Mutating a Small Helical Binder of Dihydrofolate Reductase

The surface that the binder covers on Porphyromonas dihydrofolate reductase is made mostly of beta strands, bordered by loops and a short stretch of helix. It displays aliphatic and aromatic side chains among histidines and charged residues. All structures and outcomes here are computed by structure prediction, and none is measured in an experiment.

The target sequence is MLKSIIVATDEHGAIGRNNTLMWHLRDDLKRFKELTTGHTIVMGRNTFNSLPNGPLPNRVNVVISSTIKEKEGIICFDTFEKASHYIEAQGEDELFIIGGGKLYGSTLDEADKLYLTVVHHSFPDADTFFPDWDPRNWDVLKIKHCQANEQNEYDSTFYELRRKKI

The starting binder sequence is MRREDRLYIYLIQAWMERQLRLGADPREVAEQVKSAASVFTPEVREIAYRLLRAAALRNLSGEFARILDELR

In silico complex, binder last:
């Protein structure tokens, strides 16, 4: 089973401010939906609580938290390891880690793929960041520049990355 | 040049080198490099093209280096 991270950052690795995004990129949201639909998404409690309409439809929603009790529309585990074993046993071929910063930081070293959007702007008031990573450990499978327009506030670049085998 | 710009140049280079190894059309690769590099300021873009051209020559793609110069 592939363990994939999907994330959008600013130029400095910022991913959020007060549990909200600092940008609106309709095309990035569309790509997120296209990649994750029909798959299992894995998130922390704060990311789950930030979802305006609760669990995302057409995806298995898994939440990593020791404090959230099981409720309709989500499956809870207190560790990513337990969640990962359960998800693999269900026959999933690619799970998507969708945040937040704590979960990215604890899972990056075991991630097989990275779907990265870089927003070409600097947000100095950000409080949450993607962990440091070494691009030399990754193959770049795709690169796509996305021009700002009426529905996408900023220029962005999408990268599909795969961890190199040792 | 900013640290972030070095990261983005490296990601373009890594992608470009992989595409050329896989036998992708050199002109299509060069056009995507130009598109990806359009996010840089003119000064950083100049540095990026020098580095990407040098990488192309090291990887035995003189044809690609000429195409990159043409599209620049």
């Amino acid at each position: 089973m592939l363990k994939s991270i999907i994330v959008a950052t600013d130029e400095h690795g910022a991913i959020g401010r007060n549990n909200t995004l600092m940008w609106h990129l309709r095309d990035d949201l569309k790509r997120f939906k296209e990649l994750t639909t029909g798959h299992t998404i894995v998130m922390g409690r704060n990311t789950f609580n930030s979802l305006p309409n609760g669990p995302l439809p057409n995806r298995v929603n898994v939440v990593i938290s020791s404090t959230i009790k099981e409720k309709e529309g989500i499956i809870c585990f207190d560790t990513f390891e337990k969640a990962s074993h359960y998800i693999e046993a269900q026959g999933e071929d690619e799970l998507f880690i969708i945040g937040g910063g704590k979960l990215y930081g604890s899972t990056l070293d075991e991630a097989d793929k990275l779907y990265l959007t870089v927003v070409h702007h600097s947000f100095p008031d950000a409080d949450t960041f993607f962990p440091d990573w070494d691009p030399r450990n990754w193959d770049v499978l795709k690169i796509k520049h996305c021009q700002a327009n009426e529905q996408n506030e900023y220029d962005s670049t999408f990268y599909e990355l795969r961890r190199k085998k040792i | 040049m900013r640290r972030e710009d070095r990261l983005y140049i490296y990601l373009i280079q890594a992608w470009m080198e992989r595409q050329l190894r896989l036998g992708a059309d050199p002109r299509e690769v060069a056009e995507q490099v130009k598109s990806a590099a359009s996010v840089f300021t003119p000064e950083v873009r100049e540095i990026a093209y020098r580095l990407l051209r040098a990488a192309a020559l090291r990887n035995l793609s003189g044809e690609f280096a000429r195409i990159l110069d043409e599209l620049r």

The binder has 72 residues, so any higher number belongs to the target. Its first helix presents Glu4, Leu7, Tyr8, Tyr10, Leu11, Ile12, Trp15 and Arg18 to the enzyme, and its second adds Ala36 and Val39. Arg2, in the leading loop, forms a salt bridge with target Glu11. Each round mutates the best design so far, called the incumbent.

Round 1 puts aspartate in place of Glu4 and alanine in place of Leu7. What the pair does to predicted binding is leave it about as it is. The shorter acid keeps the hydrogen bond to target His12, while alanine gives up leucine's contact with Trp133 and only grazes Pro135. New contacts from binder Arg2 to target His12 and from binder Leu11 to Pro135 may compensate. The incumbent stays.

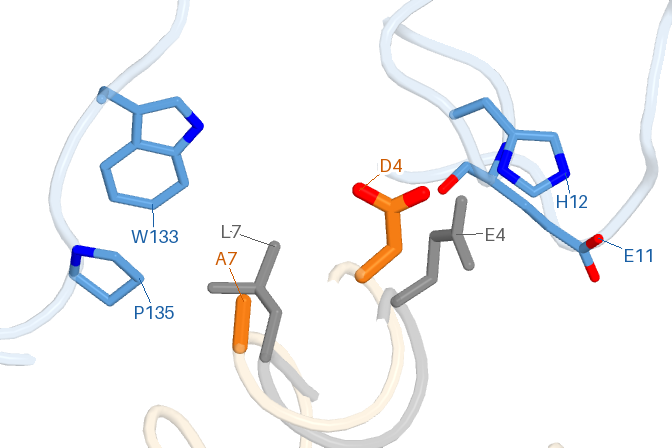
Aspartate in place of Glu4 and alanine in place of Leu7 near target Glu11, His12, Trp133 and Pro135, with old side chains gray, new ones orange and target residues blue. In every panel, a dashed line is a polar contact in that particular model; the text follows the consensus of the predictions, so the two can differ.

Round 2 puts lysine in place of Gln19 and glutamine in place of Val39, which likely disfavors complex formation in the model. Position 19, on the first helix, loses only a glancing contact with Leu141. Valine rests against His120 and His145, whereas glutamine keeps His120 and trades His145 for a hydrogen bond to Tyr159. Binder Ala36 also leaves Ile143. The new bond may not repay the lost packing, and neither mutation is kept.

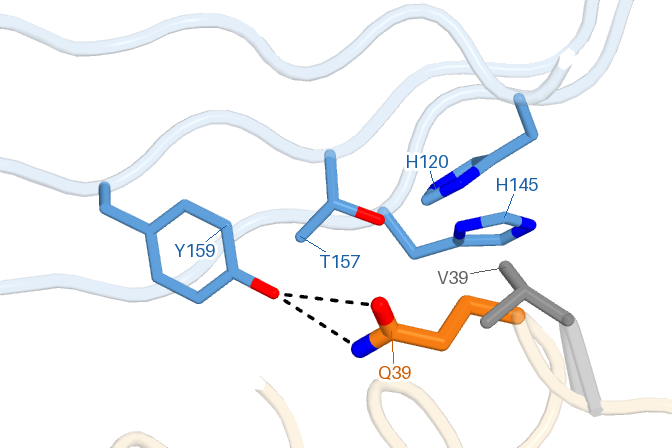
Glutamine in place of Val39 near target His120, His145, Thr157 and Tyr159.

Round 3 tries aspartate in place of Tyr10 and asparagine in place of Val39. Were the binder to take on both, the expected result would be a large loss of binding. The tyrosine ring covers Pro135 and Arg136 on the target helix, but aspartate scarcely reaches the proline. Asparagine hydrogen-bonds to His120 and His145, while binder Ile12 and Ala36 lose Ile143. Polar groups are costly to strip of water, which may count against either mutation. Both are dropped.

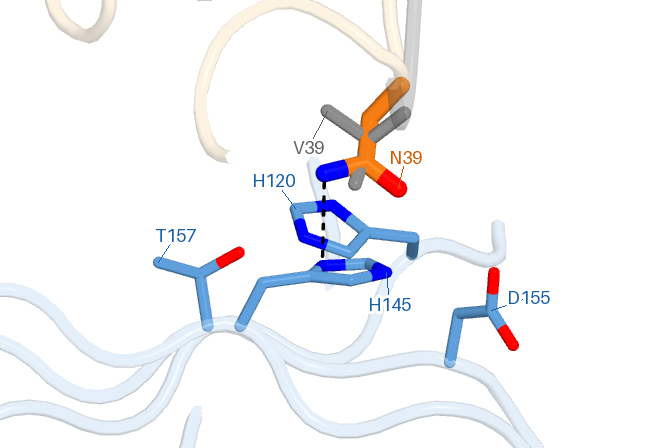
Asparagine in place of Val39 near target His120, His145, Asp155 and Thr157.

Round 4 puts methionine in place of Leu11 and aspartate in place of Ser35. For this variant, predicted binding improves. Leucine touches Trp133 and Tyr159, and the longer, flexible methionine reaches Val140 and Leu161 as well. Position 35, on the second helix, only brushes His145 before and after, and binder Ile12 loses its packing against Ile143. Fuller coverage of the hydrophobic patch is a plausible cause, although the two mutations are not separated here. This variant becomes the incumbent.

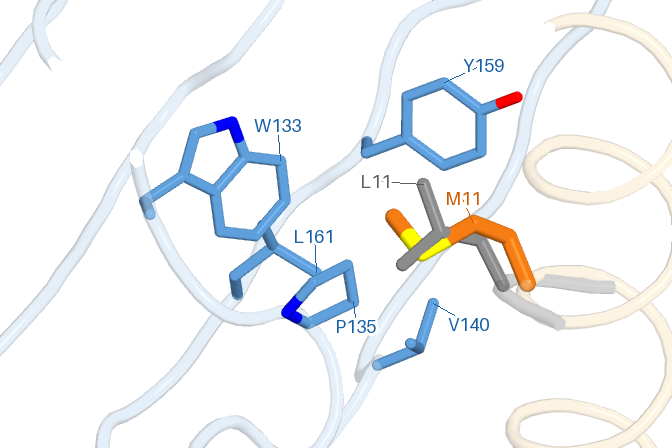
Methionine in place of Leu11 among target Trp133, Pro135, Val140, Tyr159 and Leu161.

Round 5 puts serine in place of Tyr8 and isoleucine in place of Met11. Predicted affinity is far lower than the incumbent's. Serine loses the ring's contacts with Val118 and His120 and merely skims Tyr159. Isoleucine, branched close to the backbone, gains Pro135 but misses Trp133 and Leu161, and binder Arg18 comes away from Leu141. Thinner packing at neighboring sites probably explains the result. The incumbent is retained.

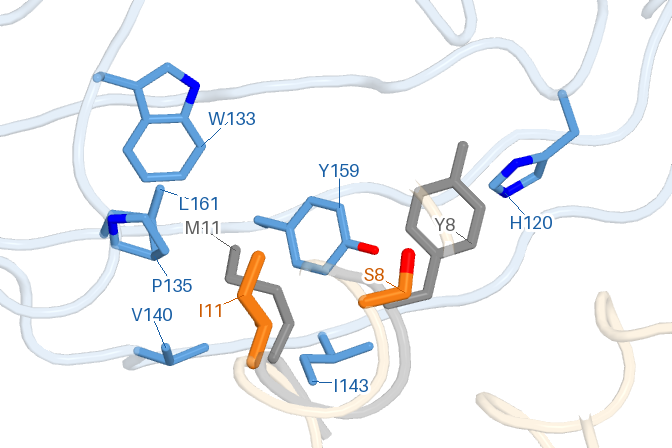
Serine in place of Tyr8 and isoleucine in place of Met11 near target His120, Trp133, Val140, Tyr159 and Leu161.

Round 6 puts phenylalanine in place of both Tyr8 and Arg18. The modelled effect is to leave binding much as it is. Phe8 still lies against Val118 and His120, suggesting that the ring matters more than the hydroxyl. Phe18 keeps Leu141, adds Asp139 and removes a positive charge near Arg162, while binder Gln19 bonds to the Leu141 backbone. The contacts do not explain why these apparent gains bring no benefit. Neither mutation is carried forward.

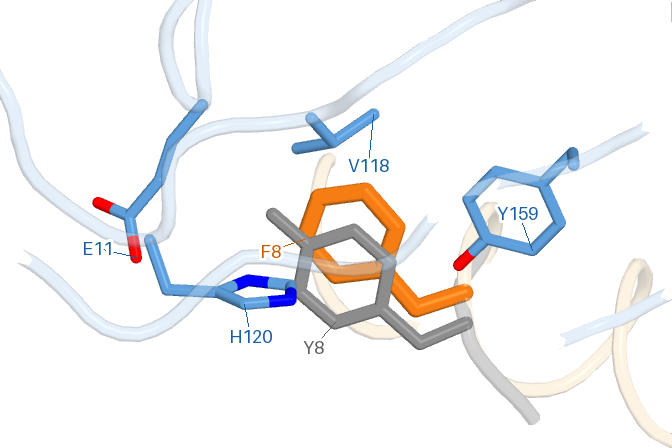
Phenylalanine in place of Tyr8 near target Glu11, Val118, His120 and Tyr159.

Round 7 puts phenylalanine in place of Glu4 and glutamate in place of Ile12, a pair predicted to strongly disfavor complex formation. Phenylalanine gains Val118 and His120 but forfeits the hydrogen bond to target His12. Glutamate presses against Ile143, which isoleucine hardly meets, and binder Met11 loses Leu161. A charge against a hydrophobic side chain may cost more than is gained from a new bond between binder Gln32 and the Ile143 backbone. The pair is discarded.

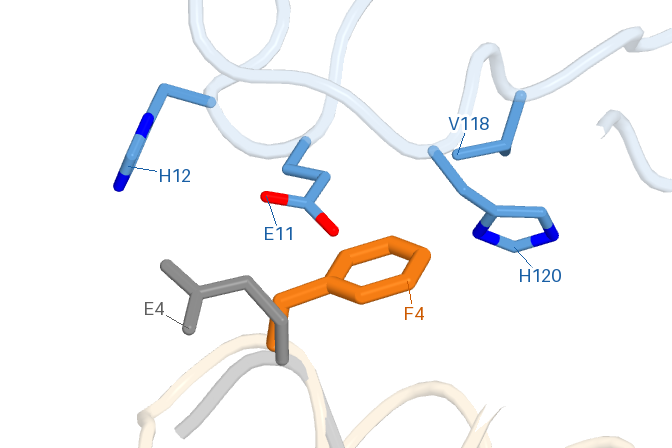
Phenylalanine in place of Glu4 near target Glu11, His12, Val118 and His120.

Round 8 tries proline in place of Glu4 and isoleucine in place of Val39. Were the binder to adopt them, the computed result would be an improvement in binding. Proline stays against target Glu11 and replaces the hydrogen bond to target His12 with packing. Its rigid ring is often well tolerated at the start of a helix. Isoleucine meets the same His120 and His145 as valine, with one more carbon. Either could improve the fit, and both pass into the new incumbent.

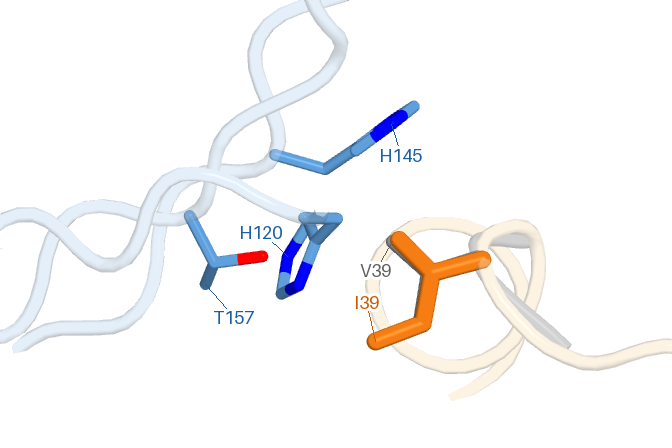
Isoleucine in place of Val39 near target His120, His145 and Thr157.

Round 9 puts leucine in place of Met11 and valine in place of Leu71. For this variant, modelled binding persists about unchanged. Leucine keeps only Tyr159 of methionine's partners, and position 71, on the fourth helix, has no lasting contact with the target either way. The contacts do not explain this tolerance, which cautions against crediting methionine alone for round 4. The incumbent stands.

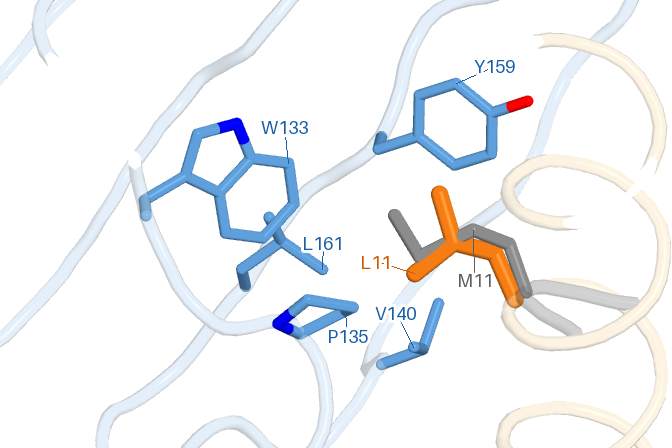
Leucine in place of Met11 among target Trp133, Pro135, Val140, Tyr159 and Leu161.

Round 10 puts glutamate in place of both Arg2 and Asp35. Against the incumbent, predicted affinity is lower. Reversing the charge at position 2 removes the salt bridge to target Glu11. Glu35 now leans on His145, but binder Ser38 loses its hydrogen bond to that histidine, and binder Tyr8 exchanges His120 for a bond to the backbone of target Glu11. Either disturbance could be responsible, and both mutations are set aside.

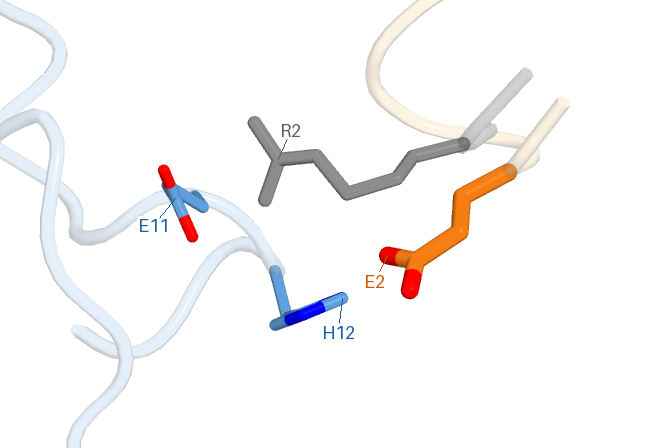
Glutamate in place of Arg2 near target Glu11 and His12.

Round 11 puts alanine in place of Met11 and threonine in place of Ser38. What this does to predicted binding is weaken it greatly. The variant cannot be placed reliably on the target, so its contacts are unknown. Alanine is presumably too short to span Trp133, Val140, Tyr159 and Leu161, though threonine might also upset serine's bond to His145. The incumbent remains.

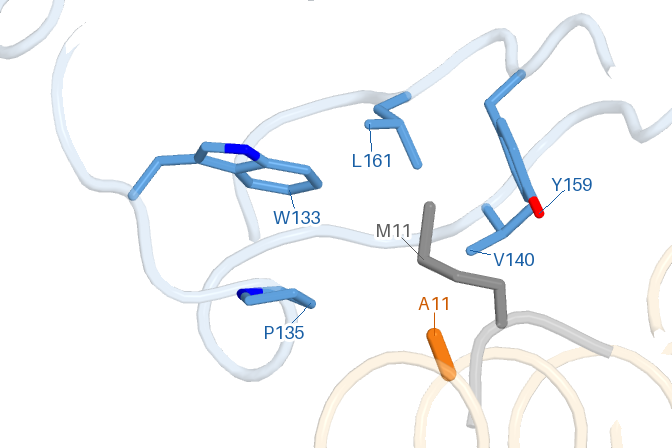
Alanine in place of Met11, shown with target Trp133, Pro135, Val140, Tyr159 and Leu161.

Round 12 puts glutamate in place of Tyr8 and leucine in place of Ile39, which is expected to disfavor complex formation strongly. Both keep their predecessors' partners, with glutamate adding hydrogen bonds to His120 and Tyr159 and leucine reaching Asp155. The binder gains packing elsewhere too, but loses the Arg2 salt bridge and the Ser38 hydrogen bond. Those losses, or a carboxylate held against nonpolar Val118, may outweigh the added contacts. Neither mutation is kept.

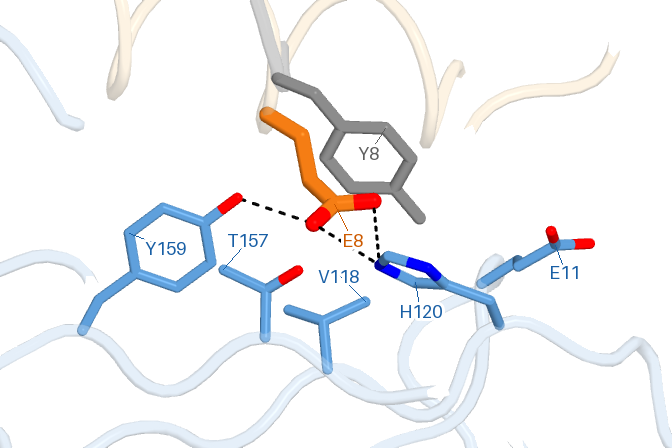
Glutamate in place of Tyr8 near target Glu11, Val118, His120, Thr157 and Tyr159.

Round 13 tries tryptophan in place of Tyr8 and tyrosine in place of Trp15. Were the binder to take them on, the predicted result would be a loss of binding. Trp8 holds Val118 but not His120, perhaps because its larger ring fits less well. Tyr15 retains Val140, Lys142 and Ile143 and adds Leu141. The contacts point toward position 8 without isolating it, and the incumbent stays.

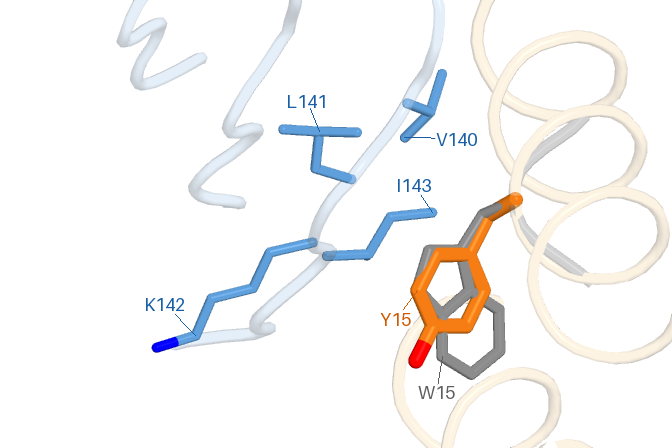
Tyrosine in place of Trp15 near target Val140, Leu141, Lys142 and Ile143.

Round 14 puts threonine in place of Met11 and tryptophan in place of Arg18. For this variant, computed binding deteriorates sharply. No dependable arrangement of the complex emerges. A short, polar threonine seems ill suited to methionine's hydrophobic patch, although a bulky tryptophan where arginine meets Leu141 could also interfere. Both are dropped.

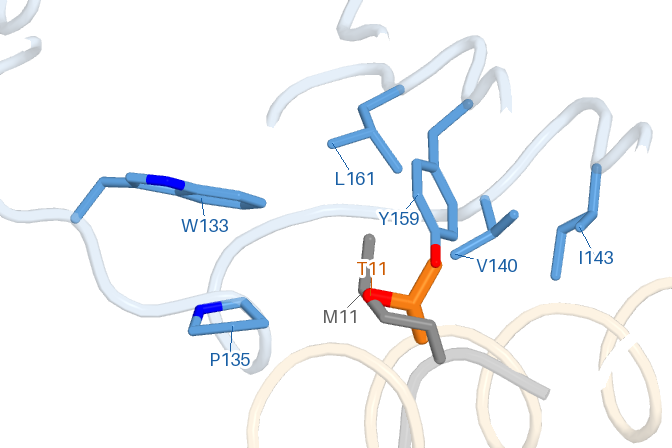
Threonine in place of Met11, shown with target Trp133, Val140, Ile143, Tyr159 and Leu161.

Round 15 puts leucine in place of both Tyr8 and Asp35. Expected affinity is lower than the incumbent's. Leu8 keeps Val118 but exchanges His120 for Tyr159. Leu35 settles against His145, while binder Ser38 and Ile39 both lose that residue. The missing ring may matter, or a closer approach from position 35 may displace its neighbors. The variant is not carried forward.

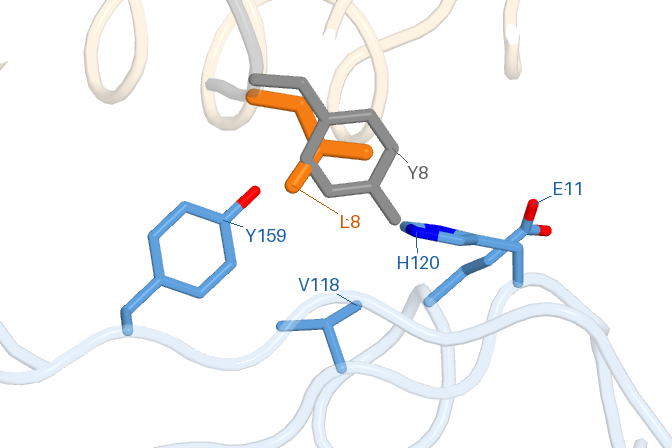
Leucine in place of Tyr8 near target Glu11, Val118, His120 and Tyr159.

Round 16 puts phenylalanine in place of both Tyr10 and Trp15. The predicted effect is to leave binding about as it is. Phe10 still covers Pro135 and Arg136, and Phe15 keeps Val140, Lys142 and Ile143 while adding Leu141. Binder Ala14 and Arg18 pick up Val140 and Asp139, respectively. A plain aromatic ring appears sufficient at both sites, but the incumbent is retained.

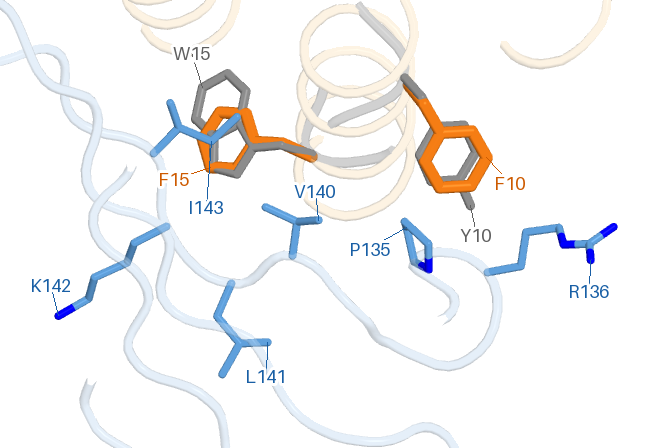
Phenylalanine in place of Tyr10 and Trp15 near target Pro135, Arg136 and Val140 through Ile143.

Round 17 puts arginine in place of Pro4 and glutamate in place of Tyr10, which in the model heavily disfavors complex formation. The binder's position becomes too uncertain for contacts to be read. The variant lacks both the proline that meets target Glu11 and His12 and the ring that covers Pro135 and Arg136. As in round 3, an acid at position 10 accompanies a large loss, though again with a second mutation present. Neither is adopted.

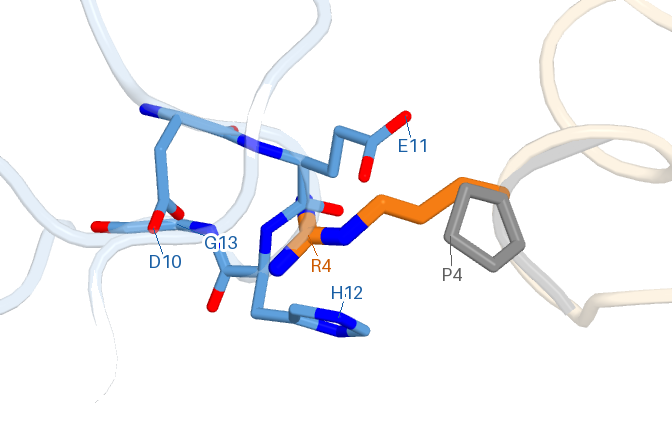
Arginine in place of Pro4, laid onto the incumbent's pose, near target Asp10, Glu11, His12 and Gly13.

The best design overall is the incumbent from round 8, which carries Pro4, Met11, Asp35 and Ile39. It is predicted to bind far better than the starting binder, and its interface is modelled with confidence.

Its sequence is MRRPDRLYIYMIQAWMERQLRLGADPREVAEQVKDAASIFTPEVREIAYRLLRAAALRNLSGEFARILDELR

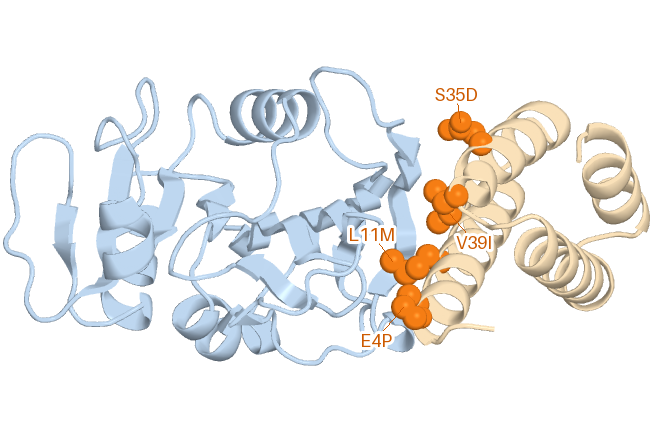
The whole final complex, with the target pale blue, the binder pale orange and the side chains that differ from the start as orange spheres.

Against this target, the predictions favor a helical face of large, mostly nonpolar side chains. Binder position 11 suits methionine or leucine at the patch around Tyr159. Position 8 suits tyrosine or phenylalanine against Val118 and His120, position 10 an aromatic ring over Pro135 and Arg136, and position 15 another along Val140 to Ile143. Around this core, the favored design has arginine at 2 pairing with target Glu11, proline at 4, serine at 38 bonding to His145, and isoleucine at 39 against His120 and His145.

Because the mutations come in pairs, the warnings are inferences. The predictions argue against alanine or beta-branched residues at binder position 11, acids at 2, 8, 10 and 12, loss of the ring at 8, and polar amides at 39. On this surface they favor keeping aromatic and hydrophobic packing over trading it for extra hydrogen bonds.